Designing a nanobody against a streptococcal DUF1722 protein

The target is a DUF1722 domain-containing protein from Streptococcus.

Target sequence: MVEKSIKKQAEELWARYKYEVLSQSPKIYLEIRQYLKSDVVDLSEVHRLIEQARGMEENRQYVYTAMQHMWGYFKKVARPEEKRDFLFRLEQYAAGSVDKGTLIKALQDLLKHYPNTYLSNTSILKEDDE

Starting nanobody, numbered sequentially along the chain: DVQLQESGGGSVQAGGSLTLSCTASGLSGIPLTSGWYRQAPGKERELIATIFRLGTTTYKDSVQGRFIITRDNTGDNTKSTVTLQMNRLKPEDTAVYYCNTLGPDTLRETWGQGTRVTVSS

Here is the predicted structure of the unmutated complex.
């Protein structure tokens, strides 16, 4: 059995939750990134910061920026109509015409069509939303 | 580094108009969002208007139809001026007004220092 270092475990936890955190708080997102630059980290501190972000009320500006950021993984492979459709939904979200679930579904559909192992495990795009 | 300069505050009688201006410099592109917040004495700071990267604008209900947010960028996108036109002002609009930006490259919020608006009856 290979024992992972605490630093490695914290980085894996972060990789899973970073876009969910970004969608809730760019401030906490940057705070965790800075914390993880240390040689020695506390896994419970990373958990605490993630849960702090997850407990915040939805902020339309922050959700918008996170969804646009994740779209960046698809923009070179997506067809022109898929790009047009996603950007239209993004502006609908900004205007309050659709909820963030609509954007999450759109990204999930893109991920099914254009698999990306980096995004397939991200918490914000998990299909088994519990 | 992104720096914000706010201007346009002051005193006005109810029913009057003011224009607030916020110039962001040091940009590497159009901000993902820009917005205006306000904080009345003894109250929480509240978001009142947003302009998103692709041009969508949104407003808090209490200012909808009276306030207009617009944006004008330099051709090289190193400067962006966001303007809040405030019409039909009411005493309840009295507050310190703050602009902010969320930049595309750093994901940091940058805040202005605040400009006071006083609306007398």
């Amino acid at each position: 059995m290979v024992e992972k270092s605490i630093k490695k475990q914290a980085e894996e936890l972060w990789a899973r939750y970073k876009y969910e955190v970004l969608s809730q708080s760019p401030k906490i997102y940057l705070e965790i990134r800075q914390y993880l630059k240390s040689d020695v980290v506390d896994l419970s501190e990373v958990h605490r910061l993630i849960e702090q972000a997850r407990g915040m009320e939805e902020n339309r500006q922050y959700v918008y920026t996170a969804m646009q950021h994740m779209w960046g993984y698809f923009k070179k492979v997506a067809r022109p109509e898929e790009k047009r459709d996603f950007l239209f939904r993004l502006e609908q979200y900004a205007a309050g015409s659709v909820d963030k679930g609509t954007l999450i579904k759109a990204l999930q559909d893109l991920l099914k069509h254009y698999p990306n192992t980096y995004l397939s495990n991200t918490s914000i795009l998990k299909e088994d939303d519990e | 580094d992104v720096q914000l300069q706010e201007s346009g505050g002051g005193s006005v009688q109810a029913g009057g108009s003011l224009t607030l201006s916020c110039t962001a410099s040091g940009l590497s592109g159009i901000p993902l969002t820009s917005g205006w917040y306000r904080q009345a004495p003894g109250k929480e700071r509240e978001l009142i208007a947003t302009i998103f990267r692709l041009g969508t604008t949104t407003y808090k209900d209490s200012v909808q139809g009276r306030f207009i947010i617009t944006r004008d960028n330099t051709g090289d996108n190193t400067k962006s001026t966001v303007t809040l036109q405030m019409n039909r002002l009411k005493p309840e609009d009295t507050a310190v007004y703050y602009c902010n930006t969320l930049g595309p490259d750093t994901l940091r919020e940058t805040w202005g220092q605040g400009t006071r608006v006083t609306v007398s009856s």

All structures and binding effects described here are computed, not measured.

Q: Nanobody Thr56, in CDR2, hydrogen bonds to target Glu91 and rests against Ala94 and Ala95. What does Thr56 to Met do?

A: Predicted affinity decreases sharply, and the variant has no reliable binding position. Methionine is longer and lacks a hydroxyl, so it probably cannot reproduce threonine's close, polar fit.

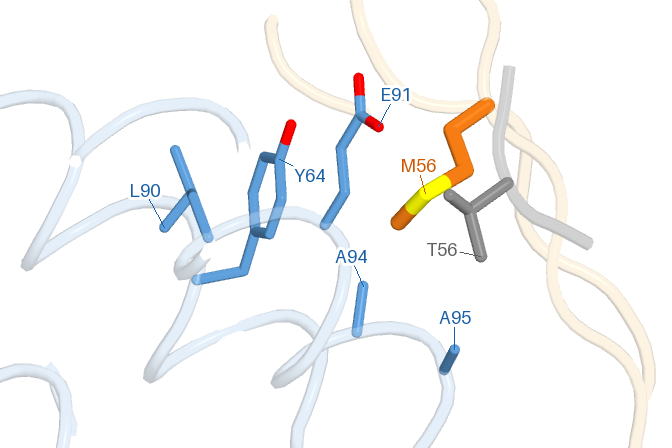
Thr56 to Met near target Glu91, Ala94 and Ala95, with the old side chain gray, the new one orange and target residues blue. Each close-up shows one of several predicted models, with close polar atoms joined by dashes; the text counts only contacts that most of the models share.

Q: Leu102, in CDR3, lies against target Pro26, Tyr62 and Thr65. How does Leu102 to Gly fare?

A: It is a far poorer predicted binder, with an uncertain placement. Removing the side chain likely leaves this largely nonpolar patch uncovered.

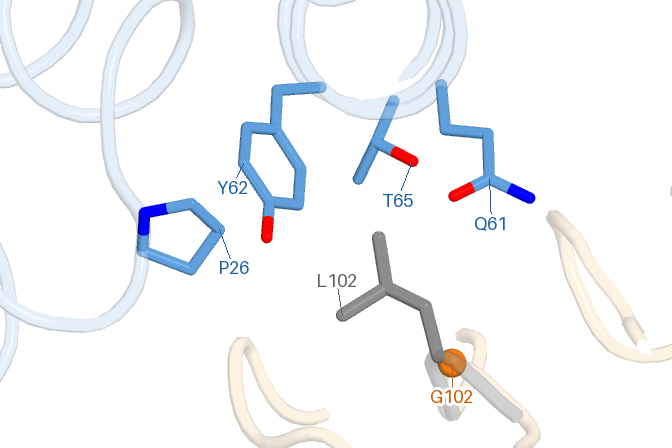
Leu102 to Gly near target Pro26, Tyr62 and Thr65.

Q: Phe52, in CDR2, sits among target Arg60, Tyr64 and Ala94. What follows from Phe52 to Arg?

A: Predicted binding is greatly reduced, and no dependable complex emerges. Losing the flat ring probably costs packing, and a positive charge beside Arg60 may add repulsion.

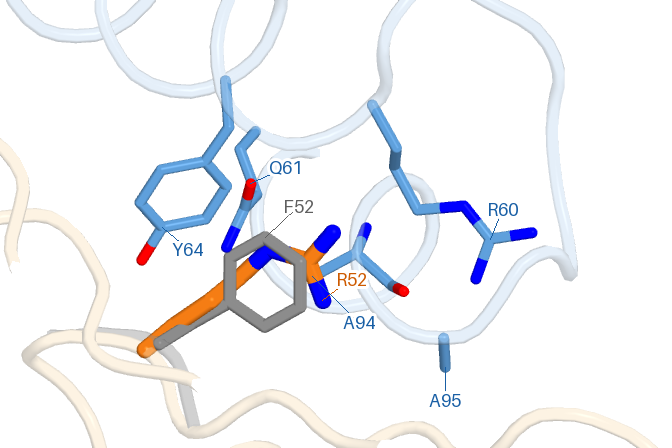
Phe52 to Arg, overlaid on the earlier design's pose, near target Arg60, Tyr64 and Ala94.

Q: What about Leu102 to Pro, at the same contact with target Pro26, Tyr62 and Thr65?

A: This variant ranks far worse, with no trustworthy pose. Proline is nonpolar, but it reaches less far than leucine and may distort the loop.

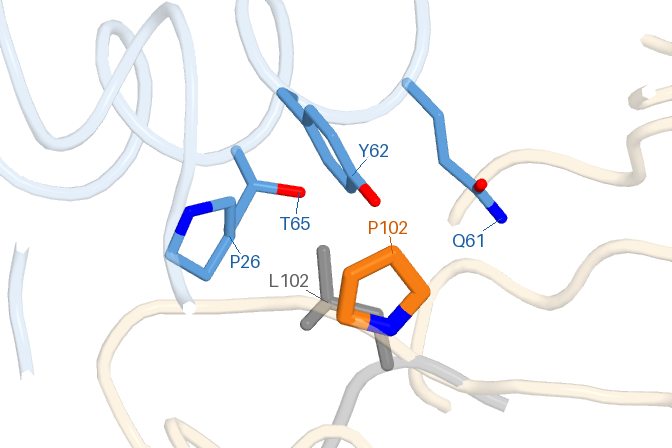
Leu102 to Pro near target Pro26, Tyr62 and Thr65.

Q: Leu54, in CDR2, touches target Leu87 and Glu91, while Arg108, in CDR3, touches target Leu30. What happens with Leu54 to Arg plus Arg108 to Lys?

A: Predicted affinity increases, and this variant replaces the start as the working design. Arg54 keeps leucine's contacts, hydrogen bonds to target Tyr64 and Gln68, and forms a salt bridge with Glu91. Lys108 only grazes Leu30, and nanobody Thr56 loses its backbone hydrogen bond to Glu91. The new polar contacts may help, but neither substitution can be credited alone.

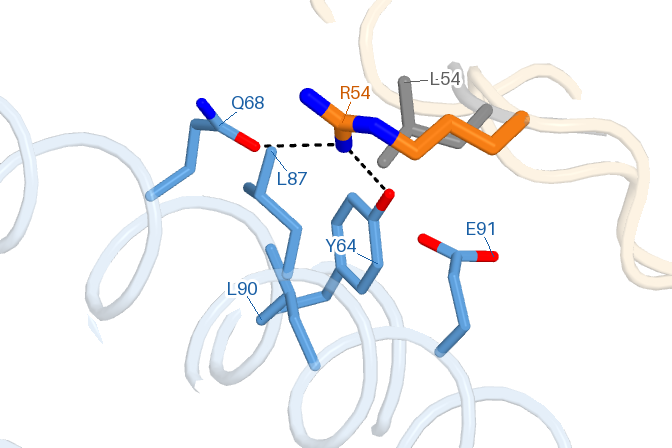
Leu54 to Arg near target Tyr64, Gln68, Leu87 and Glu91.

Q: Phe52 meets target Arg60, Tyr64 and Ala94, and Thr56 meets Glu91, Ala94 and Ala95. How does Phe52 to Met with Thr56 to Lys compare?

A: The pair is predicted to destabilize the complex severely, leaving its geometry unresolved. Lysine could in principle pair with Glu91, but the ring and the hydroxyl are both gone, and either loss could be responsible.

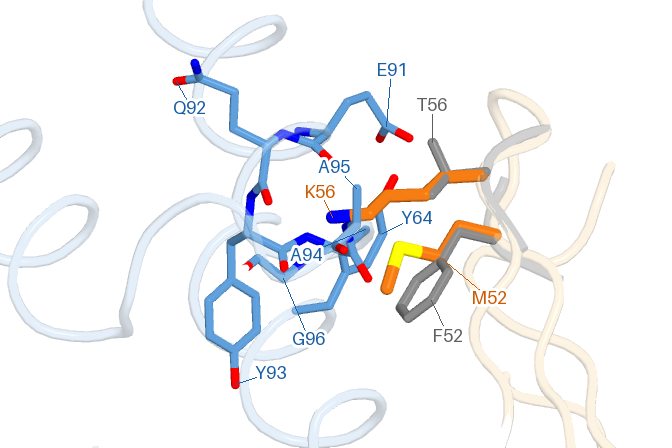
Phe52 to Met and Thr56 to Lys, overlaid on the earlier design's pose, near target Tyr64, Glu91, Ala94 and Ala95.

Q: Glu109, in CDR3, leans on target Tyr62 and hydrogen bonds to it. What if Glu109 to Asp accompanies Thr56 to Leu, beside target Glu91, Ala94 and Ala95?

A: The variant ranks much worse and cannot be placed with confidence. Leucine, like methionine, offers Glu91 no side-chain hydrogen bond, though the shorter acid at 109 may share the blame.

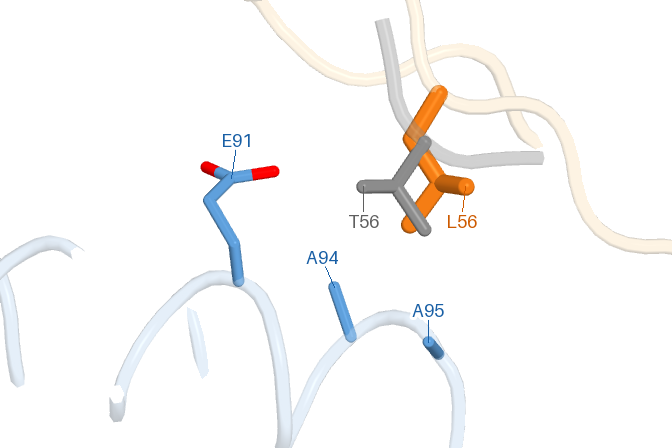
Thr56 to Leu near target Glu91, Ala94 and Ala95.

Q: Arg54 reaches target Tyr64, Gln68, Leu87 and Glu91, including the salt bridge. What does Arg54 to Gly do?

A: Predicted binding is improved, and Gly54 enters the working design. Its backbone hydrogen bonds to target Tyr64 and Glu91. Nanobody Thr56 regains its backbone bond to Glu91, and Phe52 now touches target Gln61. Glycine probably lets the loop settle closer, which seems worth more than the salt bridge.

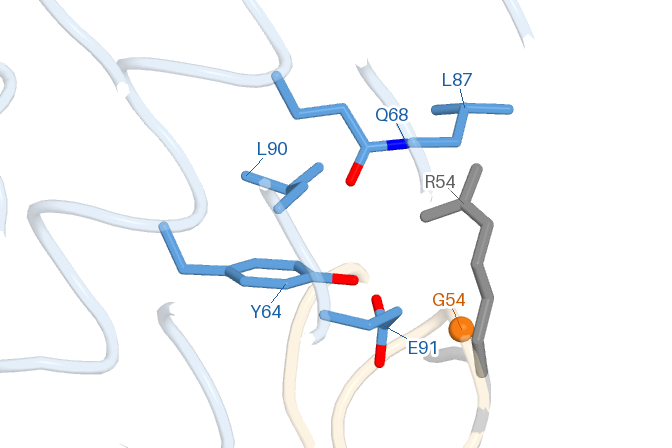
Arg54 to Gly near target Tyr64, Gln68, Leu87 and Glu91.

Q: Arg53, in CDR2, only brushes target Tyr64 and Gln68. Does Arg53 to Gln make a difference?

A: Predicted binding is essentially unchanged, so Arg53 stays. Gln53 lies against Tyr64 and hydrogen bonds to Gln68, but these contacts bring no clear gain, perhaps because water satisfies the polar groups equally well.

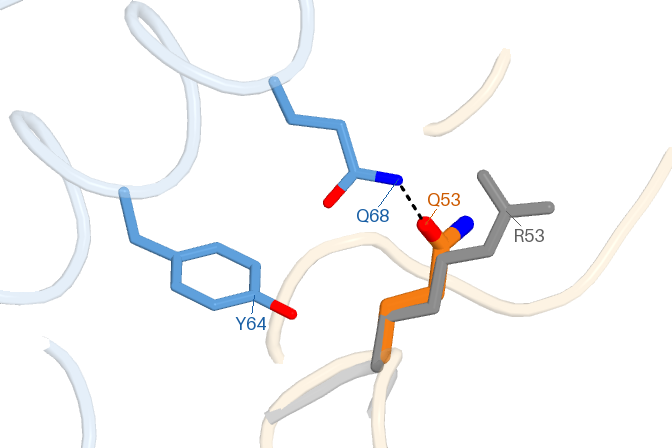
Arg53 to Gln near target Tyr64 and Gln68.

Q: Phe52 currently contacts target Arg60, Gln61, Tyr64 and Ala94. How does Phe52 to Met fare by itself?

A: It is a much poorer predicted binder. Met52 keeps only Tyr64 and Ala94, and the backbone hydrogen bonds from nanobody Gly54 and Thr56 disappear. New bonds from nanobody Thr33 and Asn100 to target Gln61, and from nanobody Tyr37 to target Asn59, do not compensate. The ring likely positions the whole CDR2 loop.

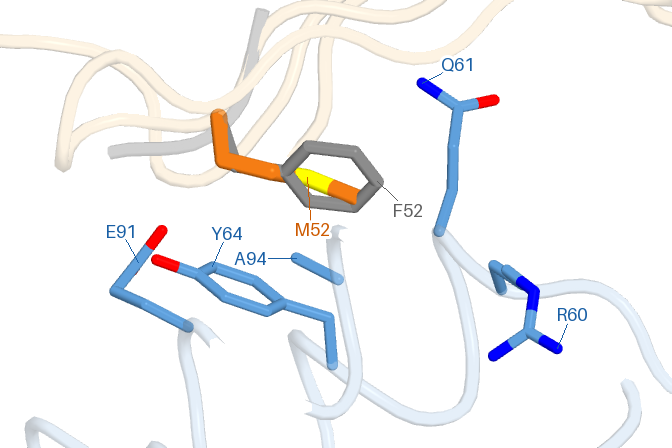
Phe52 to Met near target Arg60, Gln61, Tyr64 and Ala94.

Q: Gly54 bonds through its backbone to target Tyr64 and Glu91, and Glu109 bonds to target Tyr62. What comes of Gly54 to Pro with Glu109 to Asp?

A: Predicted affinity decreases. Asp109 preserves the Tyr62 contacts, whereas Pro54 merely rests on Glu91, and nanobody Thr56 loses its backbone bond there. The hydrogen bonds to target Gln61 and Asn59 seen with Met52 reappear. Proline, rigid and lacking a backbone NH, is the likelier cause, although it is not tested alone.

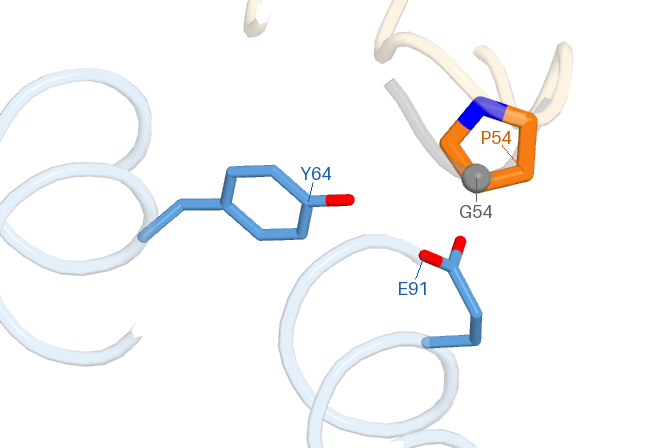
Gly54 to Pro near target Tyr64 and Glu91.

Q: Leu32, in CDR1, touches target Thr65 and Gln68. What is the effect of Leu32 to Tyr?

A: The substitution is predicted to stabilize the complex and joins the working design. Tyr32 keeps both contacts and extends to target His69, while nanobody Arg53 gains packing and a backbone hydrogen bond with target Tyr64. The larger ring probably covers more of this helix face.

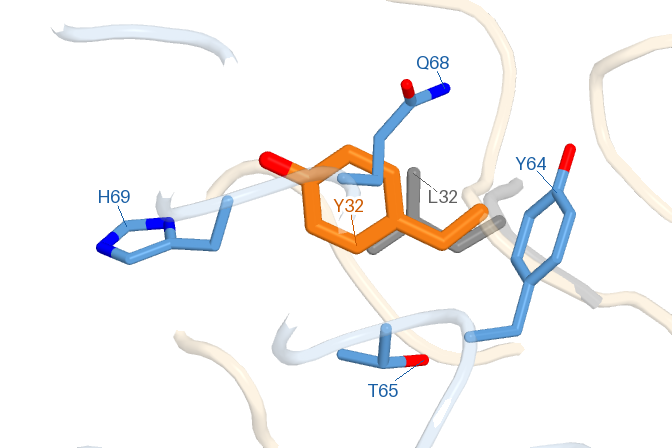
Leu32 to Tyr near target Thr65, Gln68 and His69.

Q: Leu102 still lies on target Pro26, Tyr62 and Thr65. How does Leu102 to Pro behave in this background?

A: It ranks worse than the working design. Pro102 makes no lasting contact with the target, nanobody Arg53 lets go of target Tyr64, and Lys108 leaves target Leu30. Proline again seems too short for the patch.

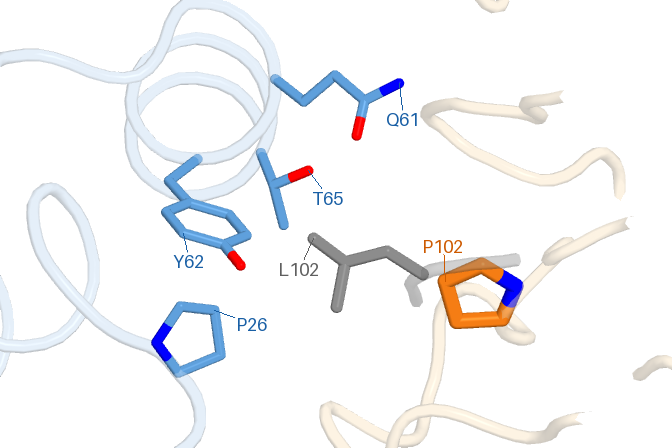
Leu102 to Pro near target Pro26, Gln61, Tyr62 and Thr65.

Q: With Phe52 against target Arg60, Tyr64 and Ala94, what does Phe52 to Ser do?

A: Predicted binding is sharply reduced. Ser52 touches Tyr64 and hydrogen bonds to target Glu91, and nanobody Asn100 bonds to target Gln61. However, the Gly54 backbone bond to Tyr64, the Thr56 backbone bond to Glu91 and the Tyr32 contact with target His69 are lost. A small polar group apparently cannot replace the ring's support.

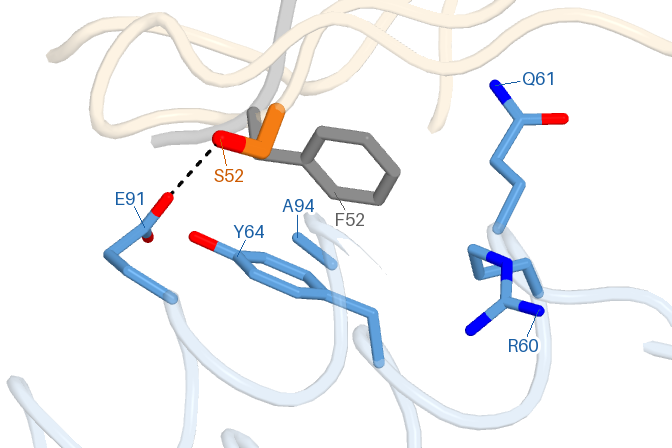
Phe52 to Ser near target Arg60, Tyr64, Glu91 and Ala94.

Q: Gly55, in CDR2, hardly touches target Glu91. What about Gly55 to Glu?

A: The variant ranks about the same and is not kept. Glu55 also scarcely meets Glu91, so the like charges may stay apart. Nanobody Tyr32 and Arg53 lose their packing on target His69 and Tyr64, respectively, without evident cost.

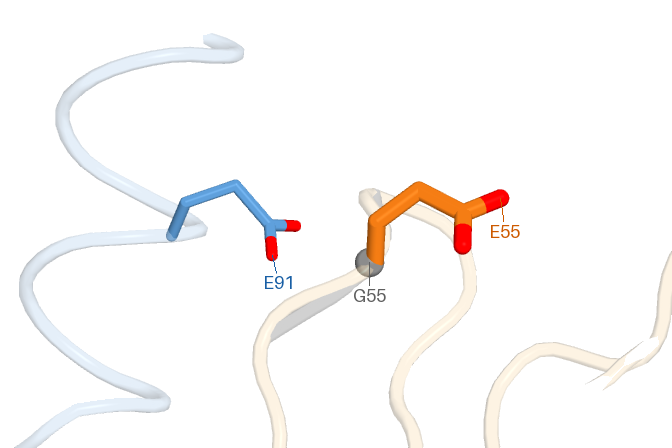
Gly55 to Glu near target Glu91.

Q: How does Leu102 to Trp suit the patch that leucine covers on target Pro26, Tyr62 and Thr65?

A: The result is a poorer predicted binder. Trp102 touches the same residues, but nanobody Glu109 loses both its hydrogen bond and its packing with Tyr62. The bulky ring may crowd out that neighbor.

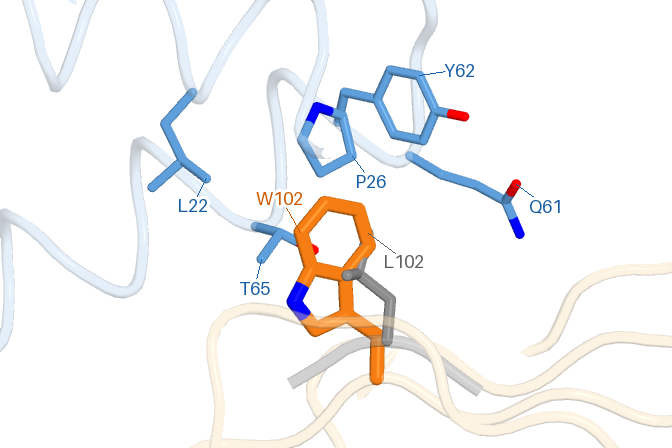
Leu102 to Trp near target Pro26, Tyr62 and Thr65.

Q: Thr58, in CDR2, lightly contacts target Arg60 and Ala94. What if Thr58 to Arg is combined with Leu102 to Asn, at target Pro26, Tyr62 and Thr65?

A: Predicted affinity decreases greatly. Arg58 lies against Arg60 and Ala94 and hydrogen bonds to the backbone of target Ala95, but brings its positive charge close to that of Arg60. Asn102 retains only Thr65. Repulsion and lost nonpolar packing could both contribute.

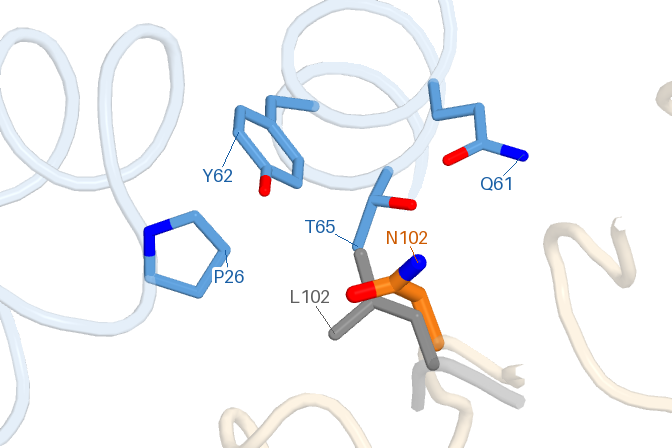
Leu102 to Asn near target Pro26, Tyr62 and Thr65.

The best design overall carries Leu32 to Tyr, Leu54 to Gly and Arg108 to Lys. It is a far better predicted binder than the start, and its interface is modelled with confidence.

Final sequence: DVQLQESGGGSVQAGGSLTLSCTASGLSGIPYTSGWYRQAPGKERELIATIFRGGTTTYKDSVQGRFIITRDNTGDNTKSTVTLQMNRLKPEDTAVYYCNTLGPDTLKETWGQGTRVTVSS

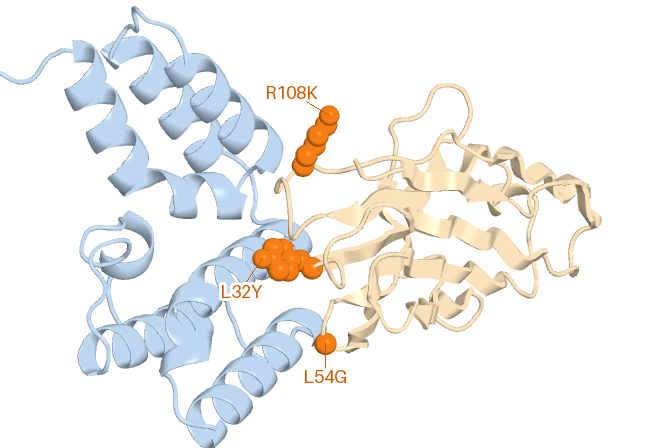
The whole final complex, with the target pale blue, the nanobody pale orange and side chains that differ from the start as orange spheres.

On this helical surface, the predictions favor a closely seated CDR2. That means an aromatic ring at nanobody position 52 against target Arg60, Tyr64 and Ala94, glycine at 54 so the backbone can bond to Tyr64 and Glu91, and a small hydroxyl-bearing threonine at 56 for Glu91. Positions 53 and 55 tolerate the substitutions tried.

In CDR1, they favor tyrosine at 32 across target Thr65, Gln68 and His69. In CDR3, they favor a medium-sized hydrophobic side chain, leucine, at 102 on target Pro26, Tyr62 and Thr65, with an acid at 109 bonding to Tyr62. Nanobody Leu107 also covers target Leu22 and Tyr29, though it is never varied.

The predictions argue against losing the ring at 52, lengthening 56, and shrinking or enlarging 102. Proline at 54 and positive charge near target Arg60 also look unfavorable, though both come with other changes. An added hydrogen bond or salt bridge appears to count for less than a snug fit.